Interviewer: The target is YqbR, an uncharacterized Bacillus subtilis protein: MRLSEAIKHLAVRAVDSESPVDILPAEVVSVSPVEIRLNENDKLIIPADLIIVPKRLRAGEEALNTGERVMIVSLKGGQSFFILDKI

The starting antibody Fv is: VH: QVQLVQSGAEVKKPGSSVKVSCKASGYNFTAGPIHWVRQAPGQGLEWMGEIGVFDSETDYNQRFKGRVTITADESTSTAYMELSSLRSEDTAVYYCARPAAEAGRGFEIWGQGTLVTVSS VL: DIVMTQTPLSLSVTPGQPASISCRSSQSLVNSNGRTFLHWYLQKPGQSPQLLIYEASKRASGVPDRFSGSGSGTDFTLKISRVEAEDVGVYYCMQTFGDTETFGQGTKLEIK

Predicted starting complex, target first:
Amino acid sequence: MRLSEAIKHLAVRAVDSESPVDILPAEVVSVSPVEIRLNENDKLIIPADLIIVPKRLRAGEEALNTGERVMIVSLKGGQSFFILDKI
Amino acid sequence: QVQLVQSGAEVKKPGSSVKVSCKASGYNFTAGPIHWVRQAPGQGLEWMGEIGVFDSETDYNQRFKGRVTITADESTSTAYMELSSLRSEDTAVYYCARPAAEAGRGFEIWGQGTLVTVSS
Amino acid sequence: DIVMTQTPLSLSVTPGQPASISCRSSQSLVNSNGRTFLHWYLQKPGQSPQLLIYEASKRASGVPDRFSGSGSGTDFTLKISRVEAEDVGVYYCMQTFGDTETFGQGTKLEIK
């Protein structure tokens, strides 16, 4: 999915839920399953069940890899996370 | 506990359409894609397409160009595959499947399959 | 589309003996970060497929350690160190590197 399409879907979901949407950097700490860490000083690992990975990042040449930095959107007050792209 | 439960078997005439449902439970339906795979009698597996539930983005095997439509309904946690302009060679078992988080891109969770028979 | 070719298409094995199934892809399934997008399934008679091996060499949950996967690039192998009666069925390789997922033709494993 392209970044512009991701932004449109996020805008619709934010309006529908009336919940704040935060855009944050994160680090990929695992890829099978996908897990991310939001804060270097915080040992909080976001589990795969809460992470939505767009098709282009799930498999193939552009698939996520451990150690990569990503921009994510925090949804539903931090209960769900969408990976926008690598940075 | 993670399950994909499909609708029952169907018998259809050539030229008609079929819509198979796949109800998910036991996980966050929006987080992962749903794939559709078919298997003609005595034949191998054939990927038909997928839907990303969060963004409704579909990707289809070009072999089915224009005949397959995959949709999802978040409110019921149900994905659908519709195949139009049915032919006798579309007789097959149709599966929905999803990757498990631990399995990466492998399809770890499969529905029980839905037999669609196309005959005059 | 990436073409997946399995050999042999049929295999008859004495219980307790090893078995080996080959899968070749028409292009590399390894990305520039070294990840491999090749998976193995077993479909037992009358059942849905079940995942055995993902990413060429990783065993899915609950899969016995007599199953192992290896290979890189375009050539992949599934090995069963000691075949058991419950291993009967059709084995498929599948790639998820390309936009269109594709399966091998299947390898039917039978007990002698």

Designer: All structures and binding effects here are computed predictions, not measurements.

Interviewer: Numbering each chain sequentially, what does heavy-chain E57M with light-chain N31E+S32R+D99W do?

Designer: Predicted binding is reduced. Light-chain R32 forms a salt bridge with target E61, and heavy-chain M57 reaches target M1. However, light-chain positions 31 and 32 lose their hydrogen bonds to target G60 and E61, which may outweigh those gains.

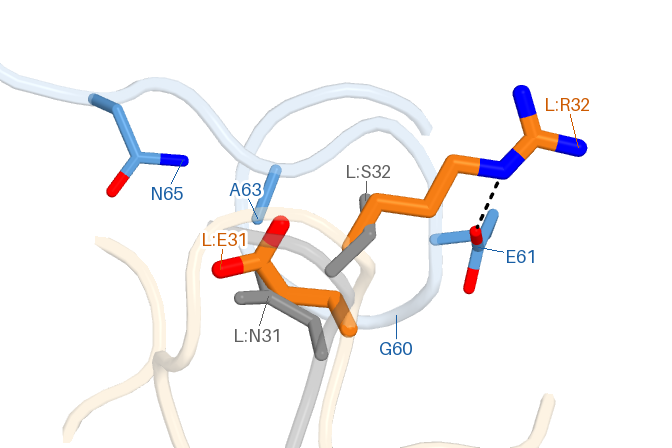
Light-chain N31E+S32R near target G60 and E61, with old side chains gray, new ones orange and target residues blue. In every panel, a dashed line is a polar contact in that particular model; the discussion ignores those that don't recur across predictions.

Interviewer: What about light-chain N33Y+Y54E+E55Q+T96D?

Designer: It reduces predicted binding relative to the start. Light-chain Y33 merely keeps asparagine's contact with target N65, while light-chain Q55 loses the hydrogen bond to target S32. The new acids find no steady partners.

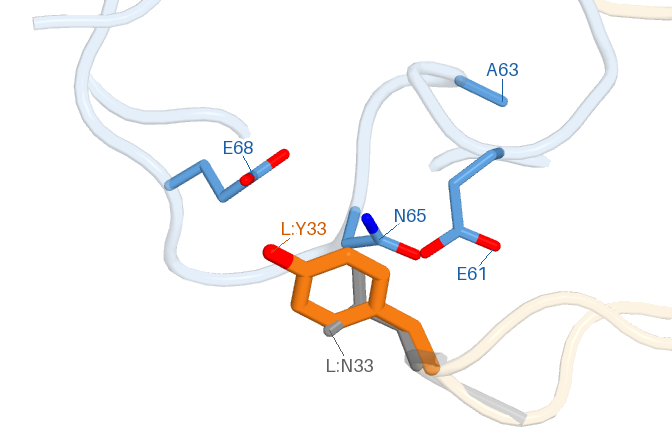
Light-chain N33Y beside target N65.

Interviewer: And heavy-chain D55L+D59E with light-chain N31L+F37L?

Designer: Predicted binding is greatly reduced, and the pose shifts. Heavy-chain L55 reaches a hydrophobic patch around target L10 and F82, but heavy-chain E59 loses the salt bridge to target K55. The light chain also gives up a hydrogen bond and aromatic contact at target G60.

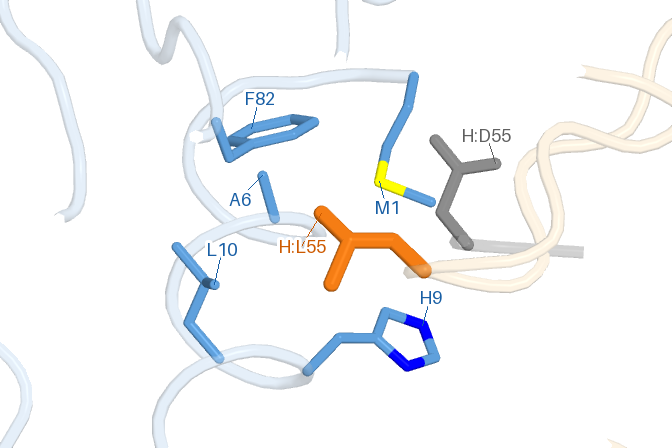
Heavy-chain D55L among target M1, A6, L10 and F82.

Interviewer: How does heavy-chain F54M+E102Y with light-chain F37H+F97Q fare?

Designer: This variant has reduced predicted binding. Heavy-chain F54 lies against target L10, R13, I52, L75 and F82, whereas methionine keeps only I52. Vacating that patch plausibly costs more than the new light-chain hydrogen bonds return.

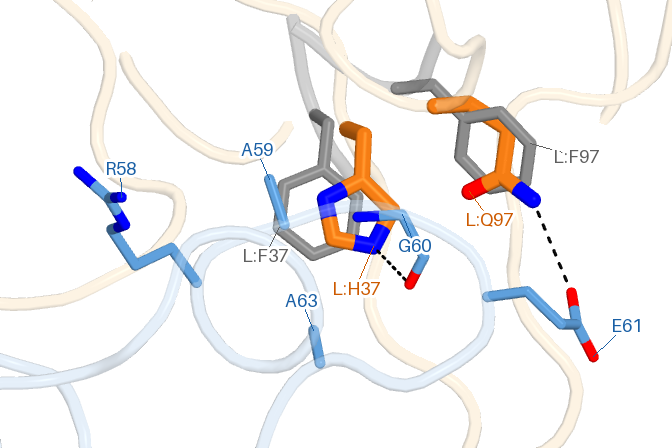
Light-chain F37H+F97Q around target A59, G60 and E61.

Interviewer: What about heavy-chain E50I+F54W+R105W with light-chain F97H?

Designer: Predicted binding is reduced. Heavy-chain W54 preserves phenylalanine's contacts, so suspicion falls more on heavy-chain I50, which cannot make glutamate's salt bridges to target K55 and R58.

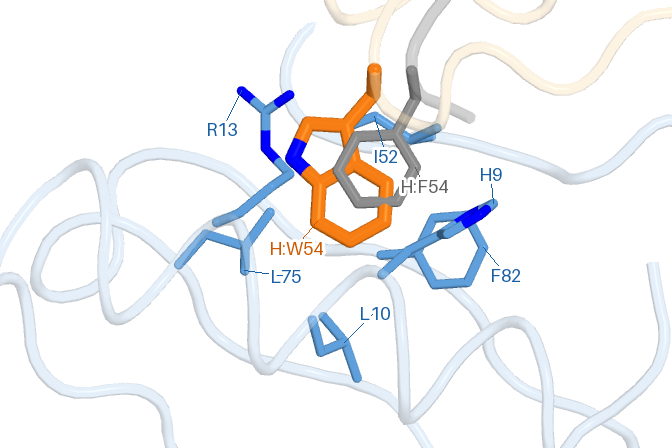
Heavy-chain F54W among target L10, R13, I52 and F82.

Interviewer: And heavy-chain A31V+A103G?

Designer: Predicted binding is improved, making this the best design so far. Heavy-chain V31 rests against target D49 and I52, which alanine only grazes, so it probably fills a gap. Heavy-chain G103 makes little contact but may let its loop settle closer.

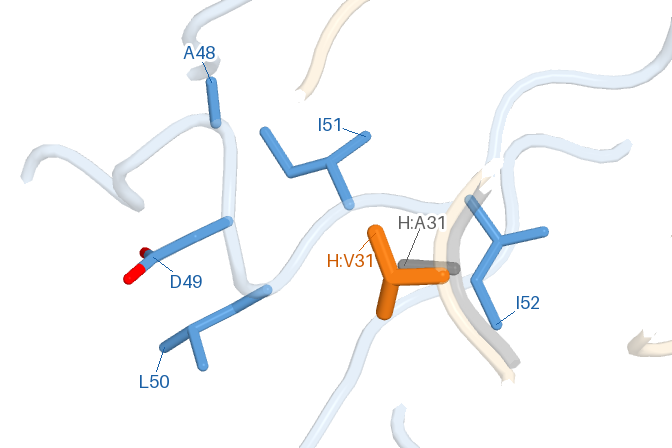
Heavy-chain A31V beside target D49 and I52.

Interviewer: On that background, what does heavy-chain T30I+G32Y+F54L+R105D do?

Designer: It improves predicted binding and is carried forward. Heavy-chain D105 forms a salt bridge with target R58, replacing a like charge with a complementary one. Heavy-chain I30 meets target I52, heavy-chain Y32 hydrogen-bonds to target D49, and heavy-chain L54 still covers most of the hydrophobic patch. The credit cannot be divided among them.

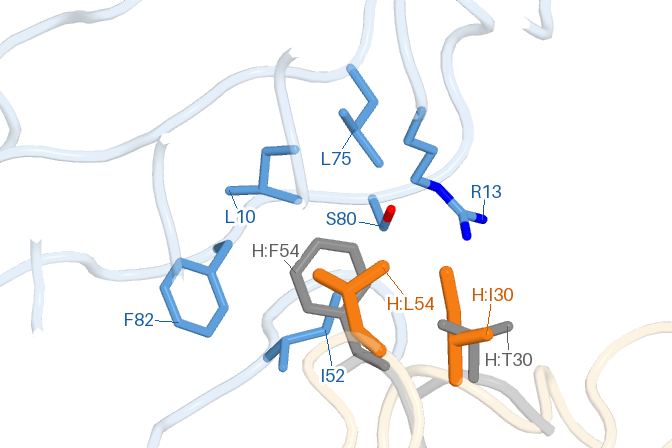
Heavy-chain T30I+F54L near target L10, I52 and F82.

Interviewer: How about heavy-chain I30Y with light-chain F37D+F97Q+D99Q?

Designer: Predicted binding is sharply reduced, with a shifted pose. Heavy-chain Y30 gains a hydrogen bond to target S80, but the light chain loses both aromatic rings covering target A59, G60, E61 and A63. That loop seems to favor broad, nonpolar partners.

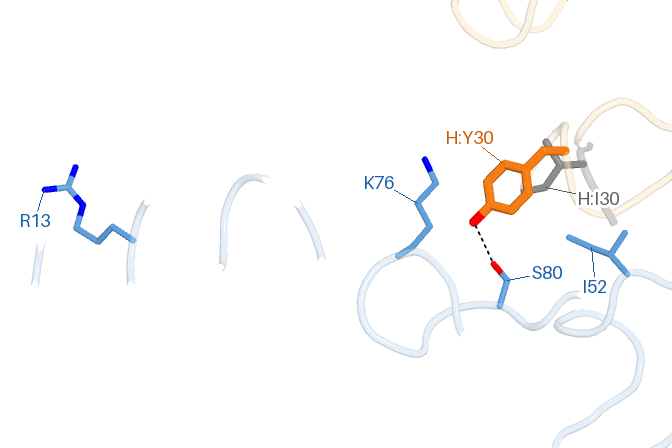
Heavy-chain I30Y near target I52, K76 and S80.

Interviewer: And heavy-chain D55L+S56G with light-chain V30L+E101Y?

Designer: Predicted binding is slightly improved, giving a new best design so far. Where aspartate touches only target M1, heavy-chain L55 also reaches target A6, L10 and F82, a suitably nonpolar setting. Light-chain Y101 trades a salt bridge for packing against target K55; the other substitutions make no lasting contact. Heavy-chain D55L also appears in an earlier, much poorer variant, so its companions evidently matter.

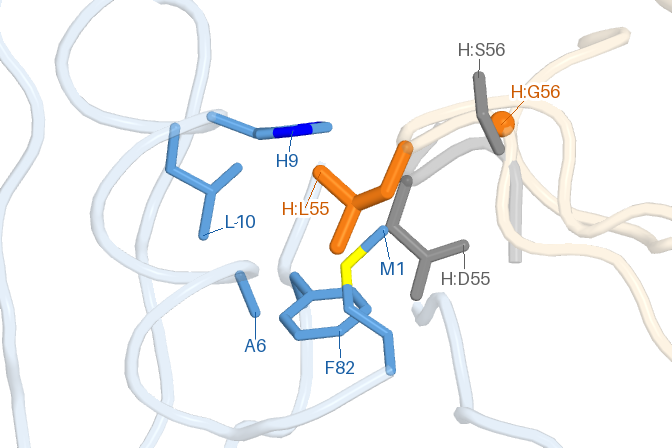
Heavy-chain D55L+S56G with target M1, A6, L10 and F82.

Interviewer: What comes of heavy-chain I30E with light-chain R35V+K58T+F97N?

Designer: Predicted binding is essentially unchanged, so these are not kept. Heavy-chain E30 gains salt bridges to target R13 and K76, while light-chain V35 loses arginine's hold on target V31 and L64. Gains and losses may cancel.

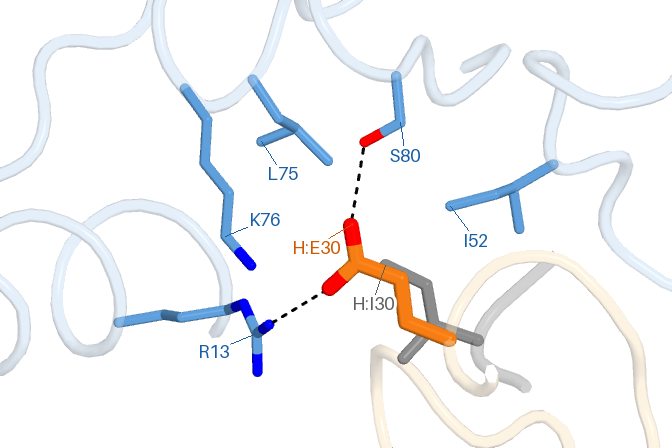
Heavy-chain I30E near target R13, K76 and S80.

Interviewer: And heavy-chain A100G+E102G with light-chain A60F+T100P?

Designer: That leaves predicted binding about the same, and it is set aside. Of the replaced residues, only heavy-chain E102 has a steady contact. Its backbone hydrogen bond to target S32 disappears, perhaps offset by one between heavy-chain A101 and target V34.

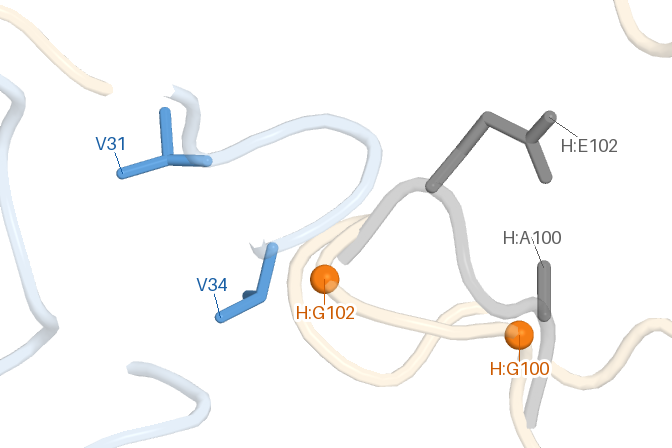
Heavy-chain A100G+E102G near target V31 and V34, with the old binder overlaid on the new pose.

Interviewer: What about heavy-chain P33W+H35E+D59Q+A101W?

Designer: Predicted binding is greatly reduced. Both tryptophans and heavy-chain E35 engage target R58, but heavy-chain Q59 loses the salt bridge to target K55. Some contacts with target L10, V31 and I52 also vanish, suggesting that the added bulk disturbs the wider fit.

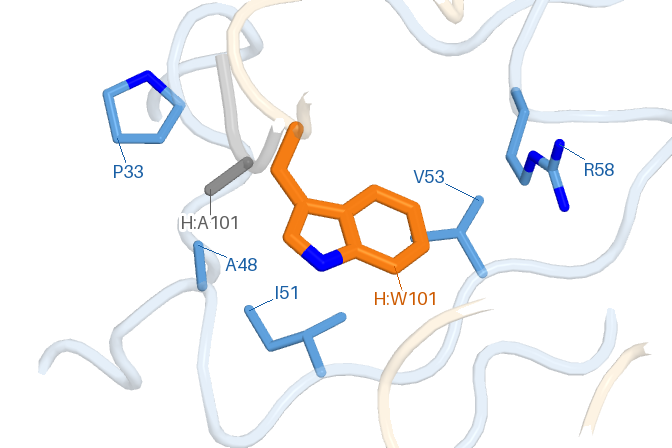
Heavy-chain A101W beside target V53 and R58.

Interviewer: How does heavy-chain L55I+E102L do?

Designer: It reduces predicted binding. Heavy-chain I55 no longer reaches target A6, and heavy-chain L102 exchanges the hydrogen bond to target S32 for packing around target V31, V34 and R58. Heavy-chain E50 also loses its salt bridge to target K55, a possible indirect cost.

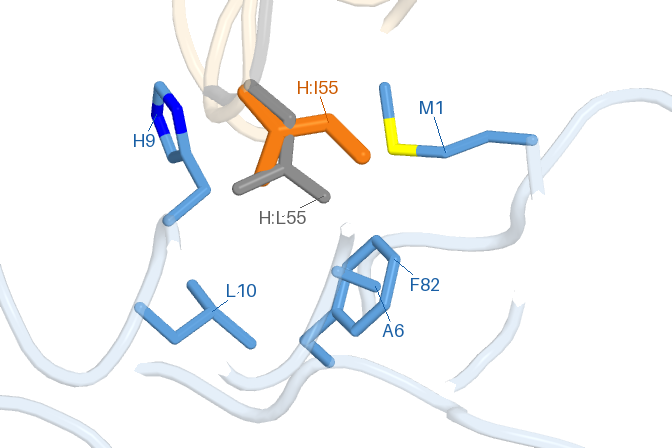
Heavy-chain L55I among target A6, H9, L10 and F82.

Interviewer: And heavy-chain P33D+E50W with light-chain R35W+Y54V?

Designer: Here predicted binding is reduced. Heavy-chain D33 pairs with target R58, and light-chain W35 hydrogen-bonds to target N65 instead of L64. But heavy-chain positions 50 and 59 both lose their salt bridges, probably the greater change.

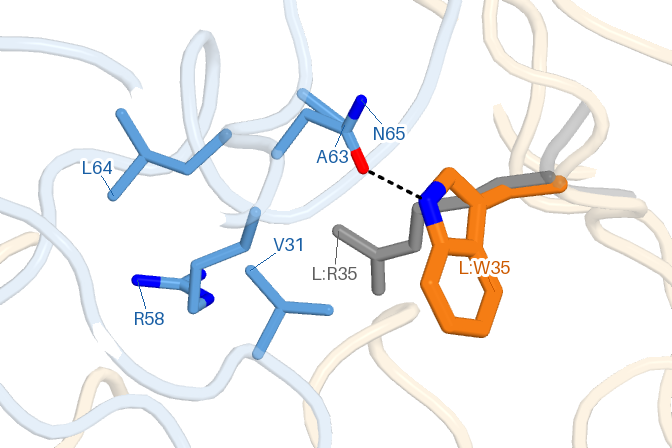
Light-chain R35W near target V31, L64 and N65.

Interviewer: What about heavy-chain L54F+E102L with light-chain D99Y+T100P?

Designer: Predicted binding is reduced. Heavy-chain F54 covers the same patch as leucine, so its contacts offer no explanation. More plausibly, target K55 suffers: it loses the backbone hydrogen bond with light-chain position 99 and, as in the other heavy-chain E102L variant, the salt bridge with heavy-chain E50.

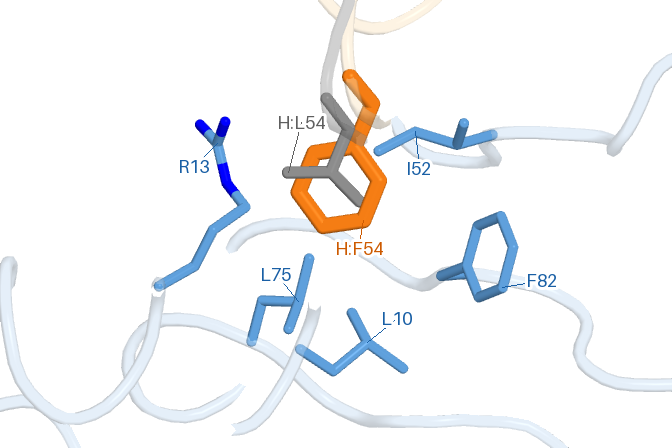
Heavy-chain L54F among target L10, R13, I52, L75 and F82.

Interviewer: Which design is best overall?

Designer: The one carrying heavy-chain T30I+A31V+G32Y+F54L+D55L+S56G+A103G+R105D and light-chain V30L+E101Y. Its predicted binding is greatly improved over the start, and its interface is modelled with confidence.

Its sequence is: VH: QVQLVQSGAEVKKPGSSVKVSCKASGYNFIVYPIHWVRQAPGQGLEWMGEIGVLLGETDYNQRFKGRVTITADESTSTAYMELSSLRSEDTAVYYCARPAAEGGDGFEIWGQGTLVTVSS VL: DIVMTQTPLSLSVTPGQPASISCRSSQSLLNSNGRTFLHWYLQKPGQSPQLLIYEASKRASGVPDRFSGSGSGTDFTLKISRVEAEDVGVYYCMQTFGDTYTFGQGTKLEIK

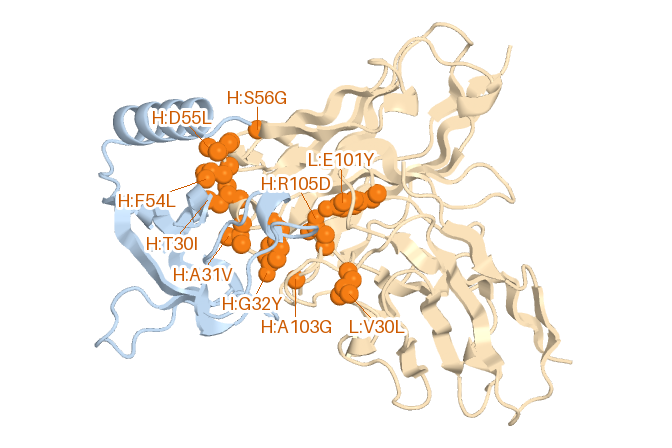
The final complex, with the target pale blue, the binder pale orange and substituted side chains as orange spheres.

Interviewer: What does this target want from a binder?

Designer: The predictions favor aliphatic side chains at heavy-chain 30 and 31 against target I52, and leucines at heavy-chain 54 and 55 over target L10 and F82. They favor acids at heavy-chain 50, 59 and 105, facing target K55 and R58. Around target G60 and E61, they prefer light-chain F37 and F97 for packing, with light-chain N31 and S32 for hydrogen bonds.

Because substitutions come in groups, these single-position preferences are inferences. The changes to avoid appear to be disrupting the heavy-chain salt bridges to target K55, replacing light-chain F37, and adding bulk at heavy-chain 101 or 102, even when that brings new contacts.